The starting design was a nanobody modelled against a virulence factor domain-containing protein from Actinomycetota. Its CDR1 and CDR2 lay mainly along the target's helices and a loop, while CDR3 reached onto the strands. The structures and binding effects described here all came from computation rather than experiment.

Target sequence: MATYQILYWDAIPVGVKATRDGRRGRVRKHLSSRFQIAVDAVATATGRTGEQTYMAGWSWGEPAEEPGDPRQVADRVVERLEADYPPRRLSDLRRSIIAAHRRGLNHREPG

Starting nanobody: QVQLVESGGGLVQPGRSLRLSCAASGYILSFSYTAWYRQAPGKQRELVASIIGGNHINYADSVKGRFTISRDNGKNTVYLQMNSLKPEDTAVYYCNVLMNLYWGQGTQVTVSS

Modelled complex:
């Protein structure tokens, strides 16, 4: 069993870390560049490109466990995430994040 | 496999300049968060400069006006131009991508008389 966490920016996954034996045994793997491109597009569209606003978007998901060593788990989780987010679904996610952000900031007006 | 290799550090006198490079392989820098951090002896690692997405650039207050971060997408390399160096800039400088996911080995910068 290895424990893993997914790295997100807002709701967009970008990478995985997995471990069994602490920091020395930790494996890190990133998703393909289209996910980081989506992060860039959302950060720009929502004005979250300043240091504080951009950094606030990063979060680690809750730890989860799967059978295998850390590399096997990281590879499997990345592969599953890539498959779960084909281009259409990633585009829909991007638009959903932008819409939700705009509702939270200014859609209370004109109050 | 991702590798980040920093270079360009050294010993210099106050007021002089250095240019750090971070060459990446296995990862495309032009689409992601890329940053320089530094760590002085006995201190916590701190952000120096970052490029967010295409060209949104941020600097720590202590280096604004003296340091410039840039990226050469053709060489997949990010740079830190450090002008008007001060003894307080003495540290190991690290390249970072994807917020703590990948780090380079560091390059030492020493500013001393």
């Amino acid at each position: 069993m290895a424990t893993y966490q997914i790295l997100y920016w807002d709701a967009i996954p970008v990478g995985v870390k997995a471990t069994r034996d602490g920091r020395r045994g930790r494996v890190r793997k990133h998703l393909s560049s289209r996910f980081q491109i989506a992060v860039d597009a959302v950060a720009t569209a929502t004005g979250r490109t300043g240091e504080q606003t951009y950094m606030a978007g990063w979060s680690w998901g809750e730890p989860a466990e799967e059978p295998g060593d850390p590399r096997q788990v990281a590879d499997r989780v990345v592969e599953r995430l890539e498959a779960d987010y084909p281009p259409r679904r990633l585009s829909d996610l991007r638009r959903s994040i932008i819409a939700a952000h705009r509702r939270g900031l200014n859609h209370r007006e004109p109050g | 496999q991702v590798q980040l290799v920093e270079s360009g550090g050294g010993l210099v006198q106050p007021g002089r300049s250095l240019r750090l490079s971070c060459a990446a392989s296995g990862y495309i820098l032009s689409f992601s968060y890329t940053a320089w951090y530094r760590q002085a002896p006995g201190k916590q690692r701190e952000l120096v400069a970052s490029i967010i997405g295409g060209n949104h650039i941020n600097y720590a207050d202590s280096v604004k006006g003296r340091f410039t971060i840039s990226r050469d997408n053709g060489k997949n390399t990010v740079y830190l131009q450090m002008n008007s160096l001060k003894p307080e800039d003495t540290a190991v400088y690290y390249c970072n991508v994807l917020m703590n996911l990948y780090w380079g080995q560091g390059t030492q910068v020493t500013v001393s008389s």

Numbering runs sequentially along each chain, without an antibody scheme. Each variant was made from the best design so far, called the parent, and compared with it.

The first variant combined Y27F in CDR1 with M99S in CDR3. Y27 had rested on target H30, and M99 on target M55 and W58. The interface was predicted to bind better, and this became the parent. F27 kept H30, while S99 kept only W58. These contacts did not explain the gain, and neither substitution could be credited alone.

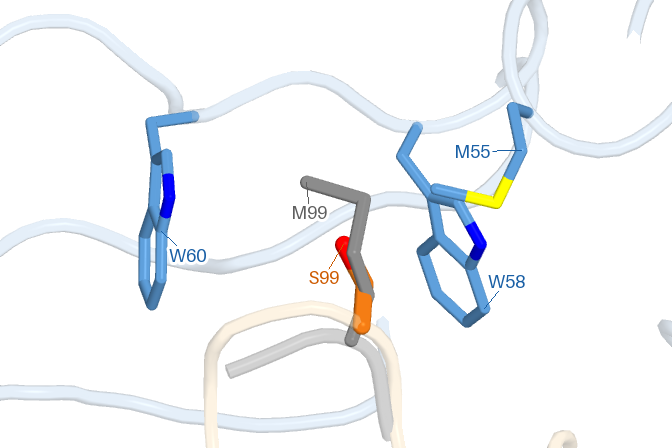
M99S beside target M55, W58 and W60, with the old side chain gray, the new one orange and target residues blue. Only one of the repeated predictions is pictured each time, with dashes for its possible hydrogen bonds; the text counts only contacts that most of the models share.

S32R lengthened a CDR1 serine that only grazed target Q36. The modelled complex was looser than the parent's. Arginine packed on target S33 and Q36 but found no salt bridge, so the contact may not have repaid confining a long, charged side chain.

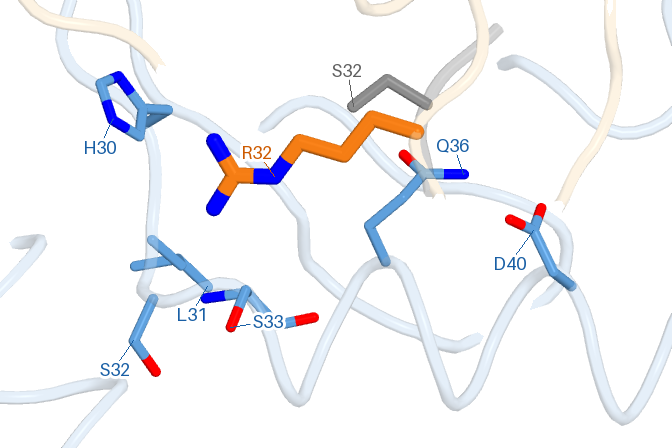
S32R near target S33, Q36 and D40.

S32N put a neutral amide at the same spot beside target Q36. Its predicted affinity was lower than the parent's. Asparagine packed on Q36, and with arginine's result this suggested that the position preferred a small residue.

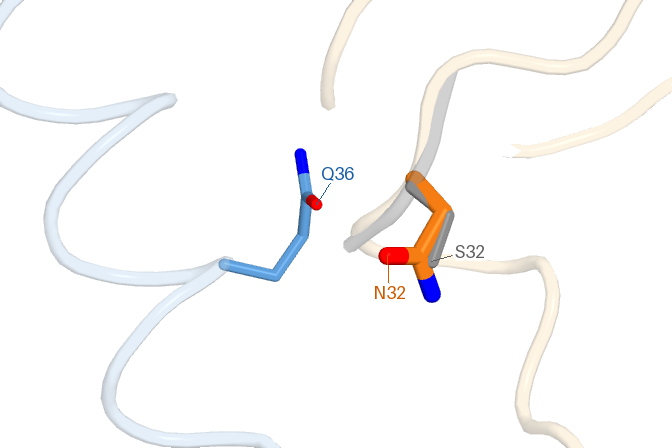
S32N beside target Q36.

Y33F in CDR1 came with N58D in CDR2. Y33 had hydrogen-bonded to target E51 and packed on target Y54 and M55, while N58 touched target G50 and E51, bonding to the latter's backbone. Computed binding strength was far below the parent's. No reliable pose emerged. Removing a donor to E51 while placing a negative charge nearby was a plausible cause.

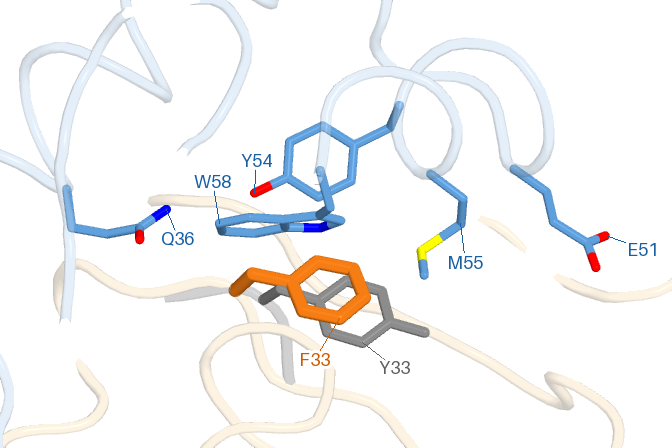
Y33F near target E51, Y54 and M55.

F31Y and S99Q altered binder residues lying on target I37 and W58, respectively. The predicted interaction kept about the parent's strength, and the parent stayed. Y31 still met I37, and Q99 reached target M55 as well as W58, without evident benefit.

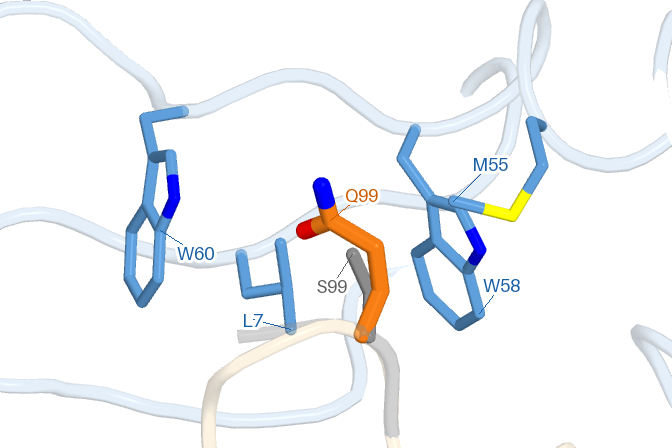
S99Q near target M55, W58 and W60.

F27N and S99V replaced the ring on target H30 and the serine on target W58. This interface was predicted to bind much like the parent's, which was retained. N27 had no stable contact, while V99 touched target M55 and W58. Binder F31 also gained target Q36, and L98 gained target H30, so gains may have offset the loss.

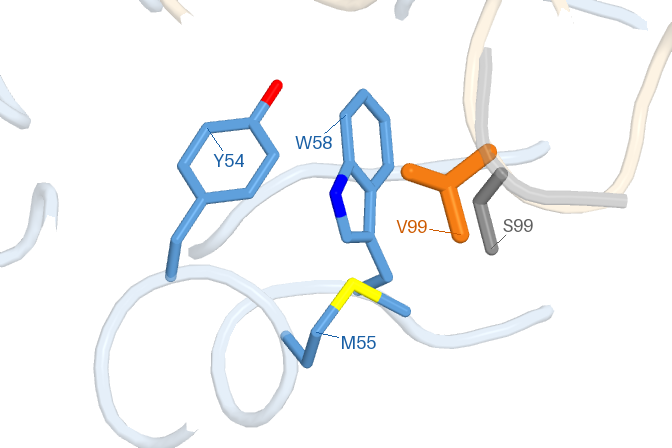
S99V near target Y54, M55 and W58.

L101V and Y102F changed CDR3. L101 had packed on target L7, R28 and H30, with a backbone hydrogen bond to R28. Y102 lay on R28 and H30, bonding to the histidine's side chain and backbone. The complex was predicted to be looser than the parent's. V101 touched only target W60, and F102 only R28. Losing those hydrogen bonds and the packing on H30 probably outweighed a new contact between binder S99 and target M55.

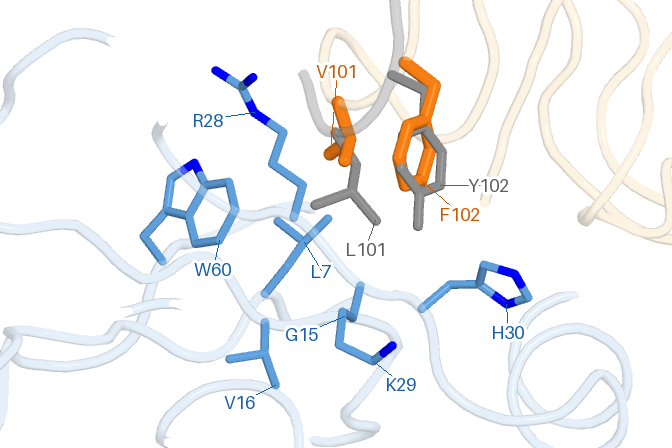
L101V and Y102F near target L7, R28, H30 and W60.

N58S shortened the residue that touched target G50 and bonded to the backbone of target E51, while L98V shortened a CDR3 leucine on target Q36. Computed affinity fell below the parent's. V98 touched target V14, Q36 and W58, but S58 only brushed E51, so the missing hydrogen bond may have mattered.

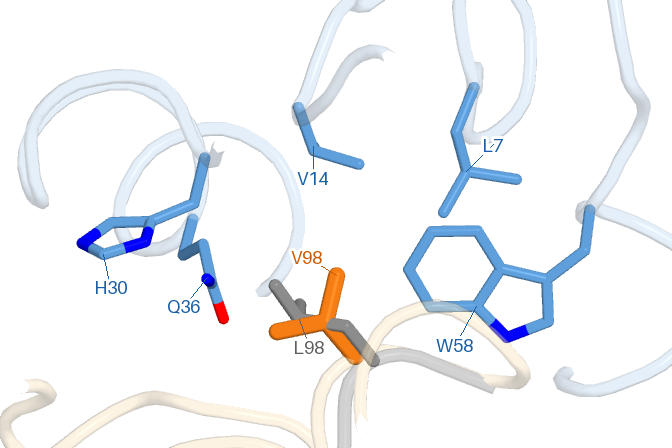
L98V near target V14, Q36 and W58.

L101F put a ring in place of the leucine on target L7, R28 and H30. Predicted binding strength was far higher than the parent's, and the substitution was carried forward. F101 kept those contacts and the backbone bond to R28, adding target G15, V16, K29 and W60. A broad, flat side chain apparently covered this strand surface more fully than leucine or valine.

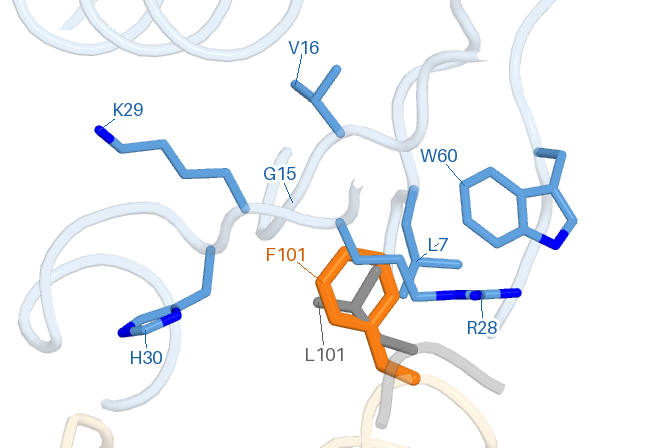
L101F among target L7, G15, V16, R28, K29, H30 and W60.

Y33R replaced the tyrosine that bonded to target E51 and packed on target Y54 and M55. With it came G54S, at a CDR2 glycine scarcely touching target D40. The modelled interaction gained strength, making this the parent. R33 formed a salt bridge with E51 and kept Y54 and M55, while S54 made no lasting contact. Binder H56 gained a hydrogen bond to target T49, and F101 lost target K29 and H30. Charge pairing was a likely contributor, though the substitutions were not separated.

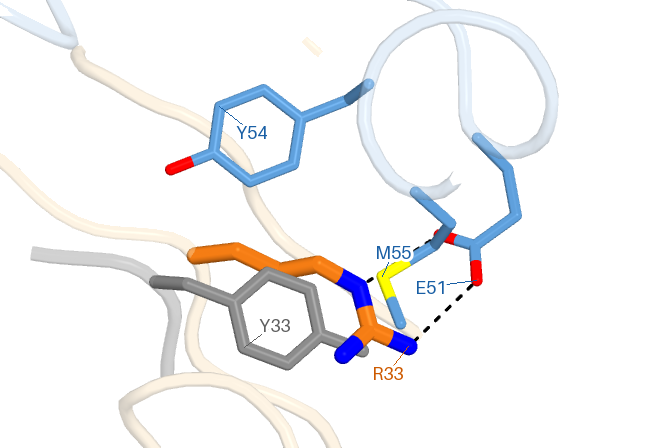
Y33R beside target E51, Y54 and M55.

R33F exchanged that arginine, paired with target E51, for a nonpolar ring. The interface was predicted to bind worse than the parent's. F33 still packed on target Y54 and M55, but the salt bridge went, as did hydrogen bonds from binder S50 to E51 and binder H56 to target T49. Packing alone seemed a poor replacement for this polar network.

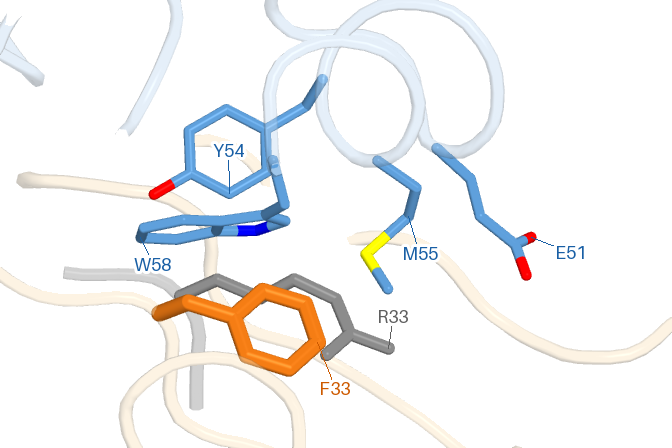
R33F near target E51, Y54 and M55.

I52D and F101D introduced acids where CDR2 met target Y54 and CDR3 covered target L7, G15, V16, R28 and W60. The predicted complex was far looser than the parent's. It could not be placed with confidence. Burying carboxylates against largely nonpolar surfaces was probably costly, even with R28 nearby.

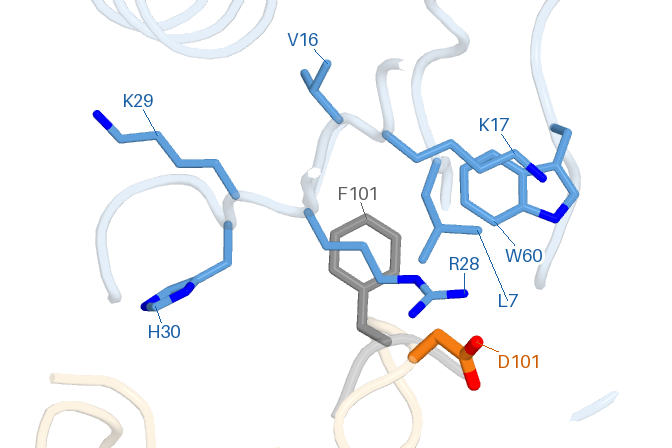
F101D, with the variant laid onto the parent's pose, near target L7, V16, R28 and W60.

G26W and F27L changed neighbors in CDR1, where the glycine's backbone bonded to target H30 and the phenylalanine packed on it. Expected affinity was lower than the parent's. L27 kept its contact, but W26 only skimmed H30, and binder L98 lost target W58. The bulky tryptophan may have disturbed a backbone arrangement that glycine allowed.

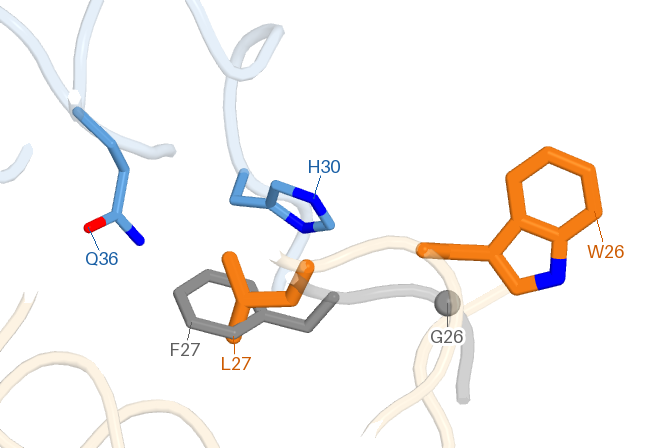
G26W and F27L near target H30 and Q36.

F31V trimmed the ring on target Q36 and I37, while R33F replaced the arginine on target E51, Y54 and M55. Modelled binding strength was below the parent's. V31 kept only I37, and E51 again lost its bonds to binder residues 33 and 50, although binder S32 and N58 gained hydrogen bonds elsewhere. Since R33F alone had been unfavorable, valine's effect remained unclear.

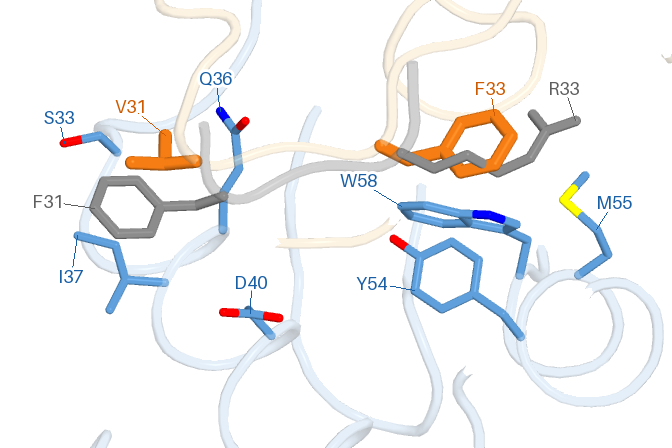
F31V and R33F near target Q36, I37, Y54 and M55.

H56L replaced the CDR2 histidine that packed on target T49 and hydrogen-bonded to it. The computed interaction lost a great deal of strength against the parent. Leucine still touched T49 but could not bond with it, suggesting that this loop needed a polar partner.

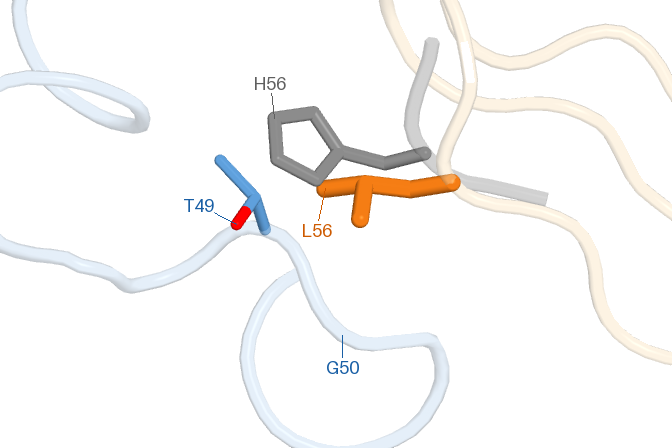
H56L beside target T49 and G50.

F31R changed the ring on target Q36 and I37, and L98F enlarged the leucine on target V14 and W58. The interface was predicted to bind worse than the parent's. R31 kept I37 and made a backbone hydrogen bond to Q36, while F98 added target L7, H30 and Q36. The wider contacts did not explain the decline, though crowding or a poorly placed charge was possible.

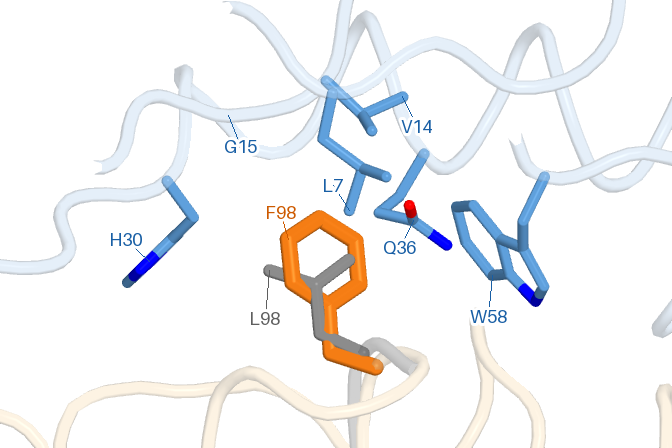
L98F among target L7, V14, H30, Q36 and W58.

G26P and G53P replaced the binder glycines that bonded to target H30 through the backbone and lightly touched target D40, respectively. The modelled complex was far looser than the parent's. P53 packed on D40, but P26 had no persistent contact. Binder H56 bonded to target T49's backbone instead of its side chain, and L98 lost target V14 and W58. Proline, rigid and lacking an amide hydrogen, may have distorted one or both loops.

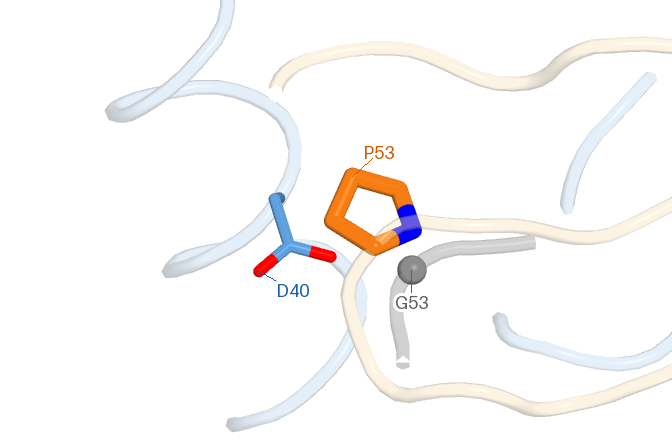
G53P beside target D40.

The best design carried Y27F, Y33R, G54S, M99S and L101F. It was predicted to bind far better than the start, with a confidently modelled interface.

Final nanobody: QVQLVESGGGLVQPGRSLRLSCAASGFILSFSRTAWYRQAPGKQRELVASIIGSNHINYADSVKGRFTISRDNGKNTVYLQMNSLKPEDTAVYYCNVLSNFYWGQGTQVTVSS

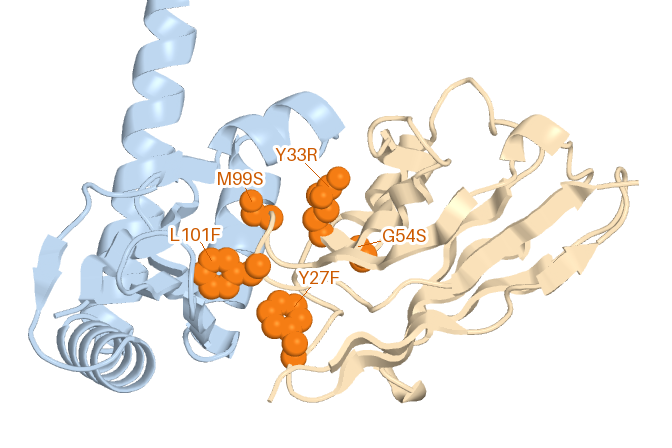
The final complex, with the target pale blue, the binder pale orange and side chains differing from the start as orange spheres.

On the target's strands, the predictions favored an aromatic ring at binder position 101, covering target L7, G15, V16, R28 and W60. They also favored keeping binder Y102 and G26 as hydrogen-bond partners for target H30, and L98 on target V14 and W58. Across the site, they favored binder R33 paired with target E51 and lying on target Y54 and M55, supported by binder S50, I52 and N58, with binder H56 bonded to target T49. Binder F31 covered target Q36 and I37, while positions 27 and 99 appeared more tolerant.

The predictions disfavored larger residues at binder position 32, phenylalanine at 33 and leucine at 56. Variants with acids at 52, 58 or 101, or prolines at 26 and 53, fared especially poorly, although those changes were tested only in pairs. Extra contacts alone did not ensure stronger predicted binding, which tended to come from nonpolar coverage of the strands together with polar partners for target H30, T49 and E51.